Student: Which surface does this 66-residue minibinder cover on its target, a DUF6894 domain-containing protein from Methylobacterium nodulans?

The target sequence is: MTDHIGRPFRAGPVMRTVGSSVAQRFYFDLTDGFTTIRDNEGVEAEDLADAVKQAEAALEEMRAAGELADFEEGWRLVIRTGADANLATIPIV

The starting binder is: MPASRASVAYRIRRMMFEHLLSDFDPGDPDAIRFRRLLERAADEAERGYVYRHARRFLLERRRRRQ

Modelled complex:
Amino acid sequence: MTDHIGRPFRAGPVMRTVGSSVAQRFYFDLTDGFTTIRDNEGVEAEDLADAVKQAEAALEEMRAAGELADFEEGWRLVIRTGADANLATIPIV
Amino acid sequence: MPASRASVAYRIRRMMFEHLLSDFDPGDPDAIRFRRLLERAADEAERGYVYRHARRFLLERRRRRQ
Repeated sequence: MTDHIGRPFRAGPVMRTVGSSVAQRFYFDLTDGFTTIRDNEGVEAEDLADAVKQAEAALEEMRAAGELADFEEGWRLVIRTGADANLATIPIV
Repeated sequence: MPASRASVAYRIRRMMFEHLLSDFDPGDPDAIRFRRLLERAADEAERGYVYRHARRFLLERRRRRQ
């Protein structure tokens, strides 16, 4: 053991804190440019690409089930974090 | 066991339903009944069916009140 440097010379293992390095919360607002329905709960995803993938899968499932049939053109899903910056936009169609 | 509330499909369905309900009285009996049906739904497919049916019913009822 002893000996390798040892140690603790560095702050030991980096098991420092449980940062949510694995997940970030993304919000999925619905809008047609005039009406916006804001998502107040969000869903966790690893990053934006993962959030987009989850949203696309959800919309495809809902389209196949006919759940989106009553949406007019112009409606879209907007992905953001807690800030208001629009990070991605996916048409509902 | 808690319902799977982590899915984006669940979020979208719930957002659409609650937005529709914002035009109804909080104690509206039909709105209460549909919320109960959604709570008792067995899976996401049944929940999606109930959301779609509830939406069409409530929109039609709103039109008849006009």

Tutor: It covers a hydrophobic patch where the target's helices meet its strands, bordered by acidic residues. From binder helix 1, V8, A9, I12, M15 and M16 rest on target residues including F28, L30, A58, M62, F71 and L77. Around them, binder R11 forms salt bridges with target D39 and E41, and R13 with E61 and E67. Binder helix 3 lies along target E67 and D70. Every structure and binding effect we discuss is a computed estimate, presumably sensible but not measured.

Student: With the starting design as the reference, what does I12R do?

Tutor: It is predicted to be severely damaging. Binder I12, in helix 1, sits against target M62 and L77, whereas the mutant cannot be placed reliably on the target. Burying a charge among these hydrophobic side chains is probably too costly.

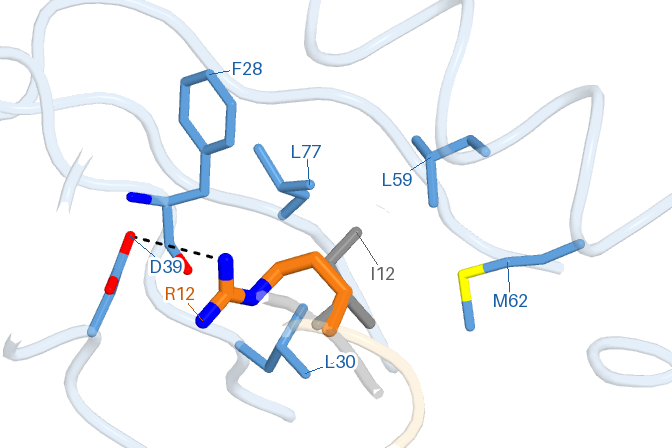
I12R is shown with the old side chain in gray, the new one in orange, and target residues including L30, M62 and L77 in blue. Only one of the repeated predictions is pictured each time, with dashes for its possible hydrogen bonds; the text follows the consensus of the predictions, so the two can differ.

Student: What about R11F?

Tutor: This change is predicted to diminish binding. Phenylalanine at this helix 1 position lies against target D39, E41, G42 and V43, but cannot make the arginine's salt bridges to D39 and E41. That acidic loop seems to prefer a positive partner to a ring.

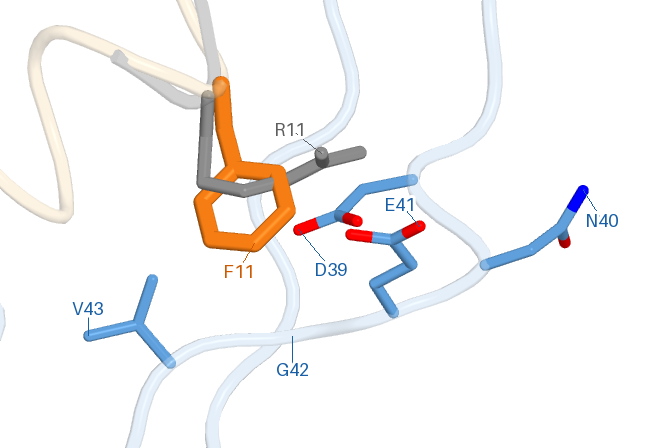
R11F appears beside the target stretch from D39 to V43.

Student: How does R56Y fare?

Tutor: It is predicted to be tolerated, with no gain, so the reference stays. Binder R56, in helix 3, pairs with target D70, while the tyrosine finds no lasting partner. Binder R55 also pairs with D70, which may make the lost bridge dispensable.

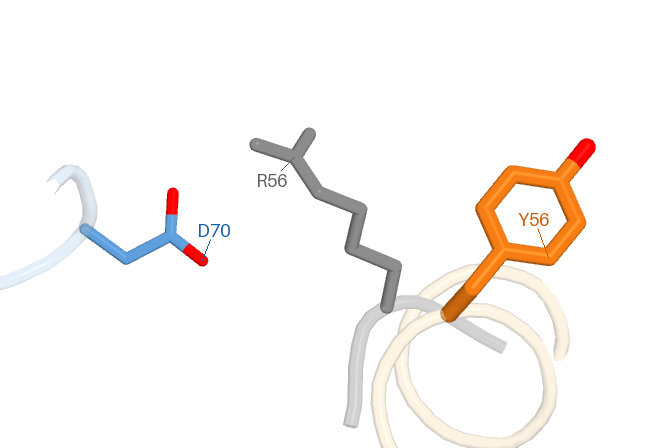
R56Y is shown with target D70.

Student: And G48S?

Tutor: Predicted binding is essentially unchanged. The glycine in binder helix 3 only grazes target E67, and serine makes a hydrogen bond to it. Such a bond may merely replace one with water, and the change is not kept.

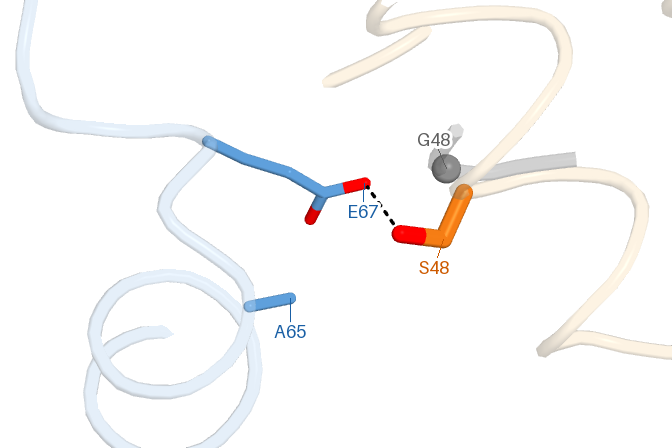
G48S is drawn near target A65 and E67.

Student: What happens with A6E?

Tutor: The change is predicted to be tolerated, without benefit. Alanine and glutamate at this helix 1 position both just brush target V43, so the added charge probably stays clear of the interface.

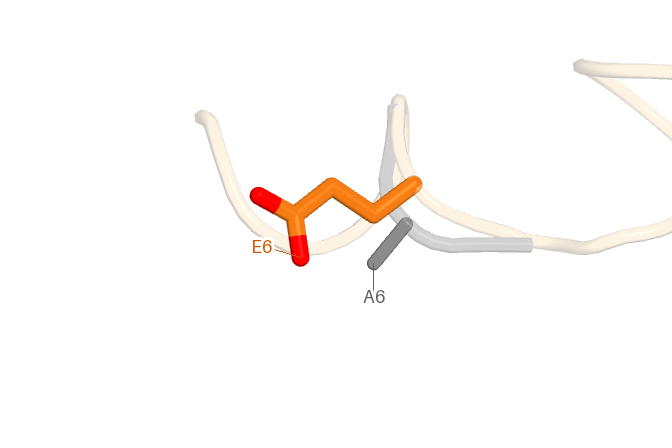
A6E is shown with no target residue near enough to draw.

Student: And A6W at the same position?

Tutor: Again, predicted binding holds steady. Despite its size, tryptophan only skims target E41 and V43. Both mutants suggest that position 6 faces mostly toward solvent, and the reference keeps alanine.

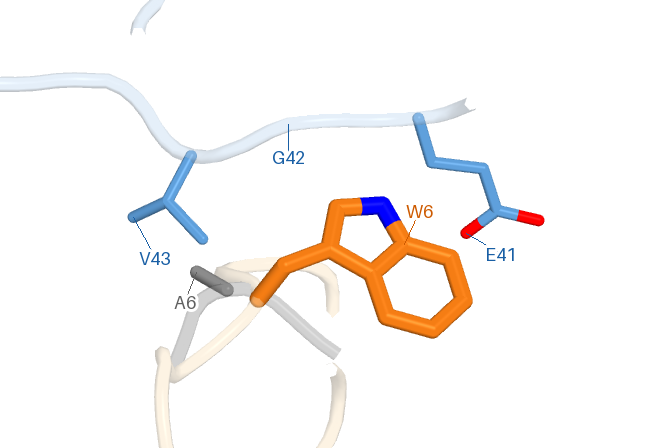
A6W appears with target E41, G42 and V43.

Student: What does R5P do?

Tutor: It is predicted to boost binding, and this mutant becomes the reference. Binder R5, at the start of helix 1, has no stable contact, whereas proline rests on target A57. The binder's N-terminus also settles along a target strand: M1 and A3 form backbone hydrogen bonds with target E44, and A3 meets target V43. In exchange, binder V8 and R11 lose contact with V43, and A9 with target A58. Proline restricts the backbone and often suits a helix's first turn, so it may steer the preceding residues toward the strand.

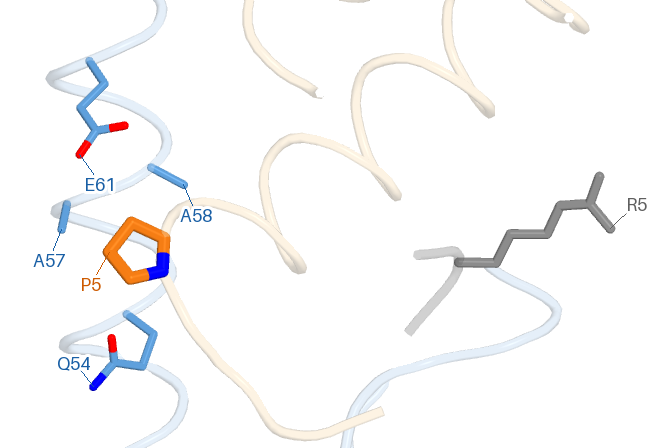
R5P is shown with target Q54, A57, A58 and E61, with the old binder laid onto the new pose.

Student: On that reference, how does S4R fare?

Tutor: It is predicted to be damaging. Binder S4, in the loop before helix 1, lightly touches target Q54, and arginine holds no contact. The backbone bonds to target E44 vanish, although binder V8 and A9 regain their earlier packing. Serine often caps the start of a helix, so its role could be to shape the binder.

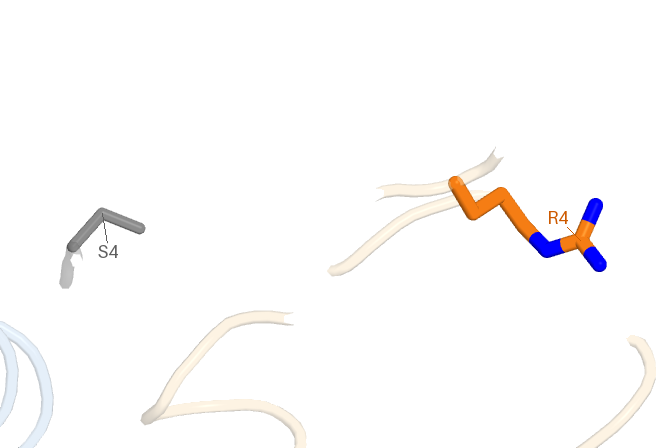
S4R is shown with the old binder overlaid on the new pose and no target residue close enough to draw.

Student: What about S4Q?

Tutor: This too is predicted to diminish binding. Glutamine gives up the light touch on target Q54, and the pairing with E44 is again lost. Since glutamine is neutral, losing serine explains both results better than adding charge does.

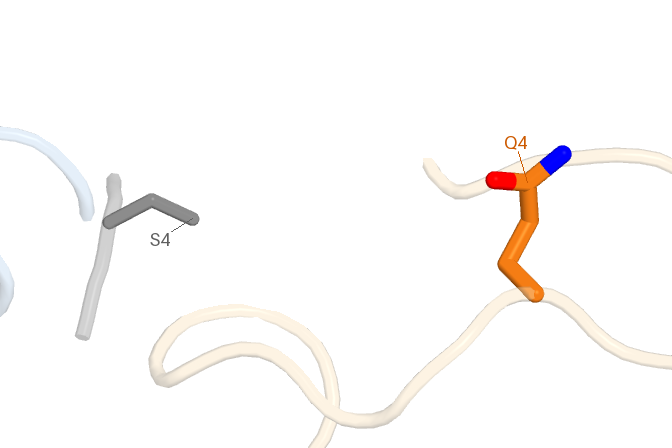
S4Q is shown with the old binder superposed on the new pose and no target residue within drawing range.

Student: And P2K?

Tutor: It is predicted to be tolerated, but brings no gain and is not carried forward. Either residue in this binder loop makes only glancing contact with target V43 and E44, so the side chain appears to matter little.

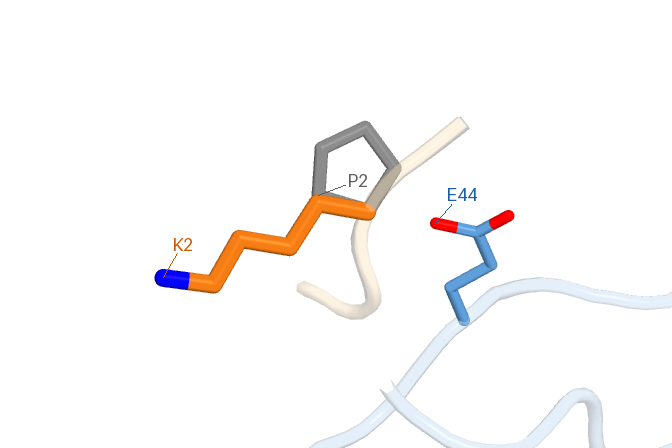
P2K is drawn beside target E44.

Student: What comes of M15W?

Tutor: Binding is predicted to diminish sharply. Binder M15, in helix 1, fits against target F28, D29, L30, I37 and D39. Tryptophan reaches target R38 but loses F28 and D29, and the binder's N-terminus lets go of E44. The rigid ring may fit poorly where a flexible chain can adapt, shifting the binder.

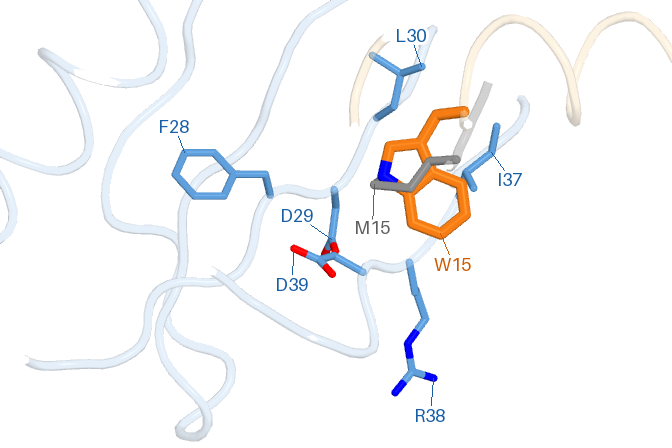
M15W appears among target F28, D29, L30, I37, R38 and D39.

Student: How about R52I?

Tutor: It is predicted to be highly advantageous, and it joins R5P in the reference. Binder R52, in helix 3, lies against target E67 and hydrogen bonds to the backbone of A65. Isoleucine keeps only the E67 contact, but helix 1 gains elsewhere: binder R13 meets target M62, M16 meets L68, and R14 forms a salt bridge with E41. The shorter side chain perhaps lets the whole binder seat more closely.

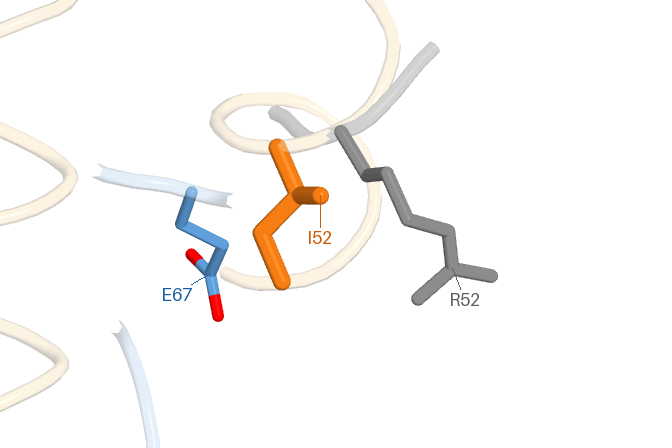
R52I is shown with target E67, with the old binder laid onto the new pose.

Student: What does I12L do to this reference?

Tutor: It is predicted to be damaging. Binder I12 here contacts target L59, M62 and L77, and leucine trades L59 for L30. Since the two side chains are similar in size and hydrophobicity, the pocket seems sensitive to where they branch.

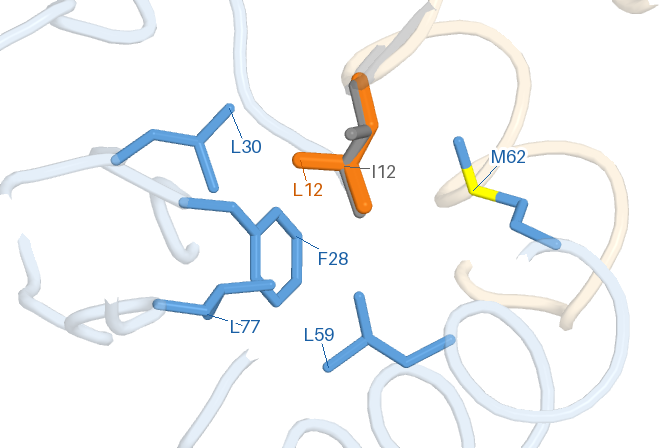
I12L is drawn among target F28, L30, L59, M62 and L77.

Student: And A9K?

Tutor: That change is predicted to diminish binding greatly. Binder A9, in helix 1, sits on target M62. Lysine adds contact with target A58 and a salt bridge to E61, but binder R13 loses M62, M16 loses L68, and R55 loses its hydrogen bond to the backbone of E67. A long side chain probably wedges the surfaces apart, at a cost the new bridge cannot repay.

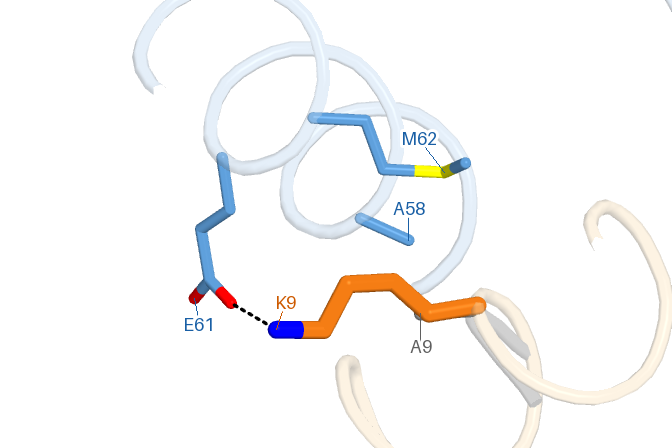
A9K appears with target A58, E61 and M62.

Student: What happens with M15G?

Tutor: It is predicted to be very damaging. The methionine covers target D29, L30, I37 and D39, while glycine scarcely reaches I37. This likely leaves a hollow and may loosen helix 1. Together with M15W, it suggests a site that needs filling with the proper shape.

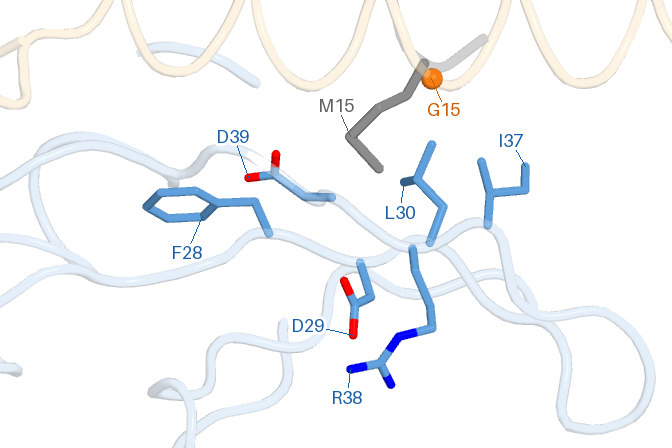
M15G is shown with target F28 to L30 and I37 to D39.

Student: How does M1S fare?

Tutor: Serine there is predicted to diminish binding substantially. The backbone of binder M1 bonds to that of target E44, whereas serine has no persistent contact. Binder A3 also loses target V43, M15 loses D29, and M16 loses L68. Serine could make the same backbone bond, so the contacts do not explain why the side chain matters so much.

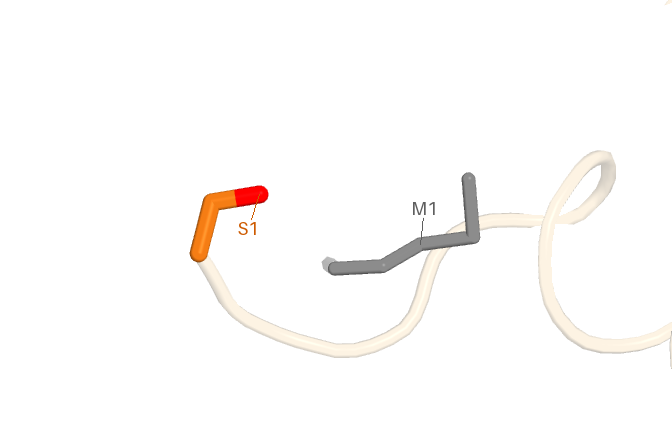
M1S is shown with the old binder overlaid on the new pose and no target residue near enough to include.

Student: What about P5R?

Tutor: It is predicted to be strongly damaging. Restoring arginine removes the proline's contact with target A57 and offers no steady replacement. Binder M1 and A3 lose their backbone bonds to target E44. This supports the idea that proline organizes the N-terminus, even with I52 present.

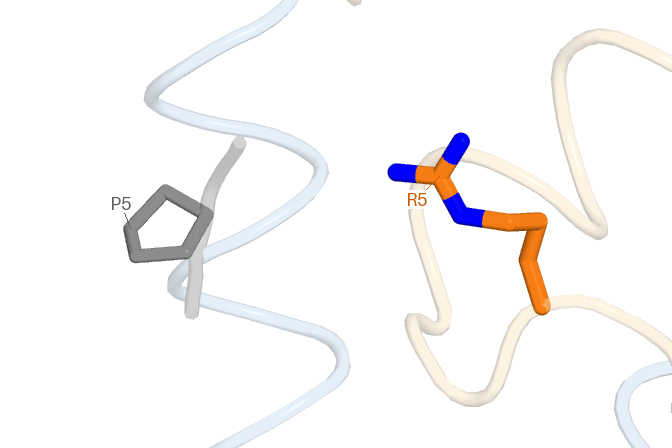
P5R is shown with the old binder superposed on the new pose and no target residue close enough to draw.

Student: Which design is best overall?

Tutor: It is R5P+R52I, which is predicted to bind far better than the starting design and has a confidently modelled interface.

Its sequence is: MPASPASVAYRIRRMMFEHLLSDFDPGDPDAIRFRRLLERAADEAERGYVYIHARRFLLERRRRRQ

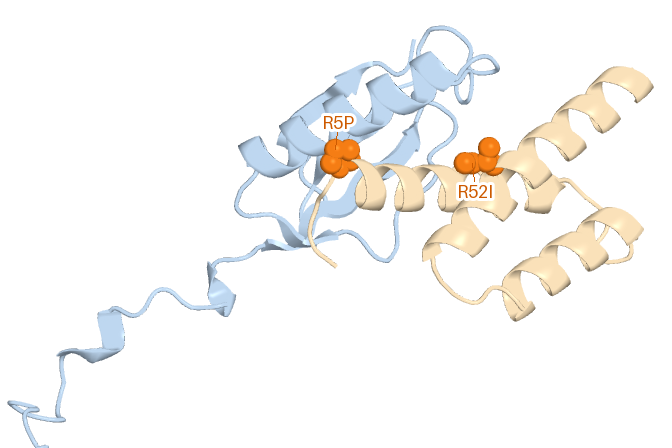
The whole complex shows the target in pale blue and the binder in pale orange, with the side chains of R5P+R52I as orange spheres.

Student: So what does this target want from a binder?

Tutor: The predictions favor a helix with closely fitted hydrophobic side chains: a small alanine at 9 against target M62, isoleucine at 12 against L59, M62 and L77, and flexible methionine at 15 against L30 and I37. Binder V8, M16 and H19 extend that face, though no mutant tests them. Positive side chains suit the acidic border, with the clearest support for binder R11 beside target D39 and E41. Binder R13, R14 and R55 make further modelled salt bridges.

They also favor an N-terminus whose backbone pairs with target E44, supported by binder M1, S4 and P5, and isoleucine over arginine at 52 beside target E67. Binder positions 2, 6, 48 and 56 accept the changes tried. The predictions argue against charge or altered branching at 12, a long side chain at 9, a bulky ring or glycine at 15, loss of the charge at 11, and changes that release the N-terminus from the target's strand.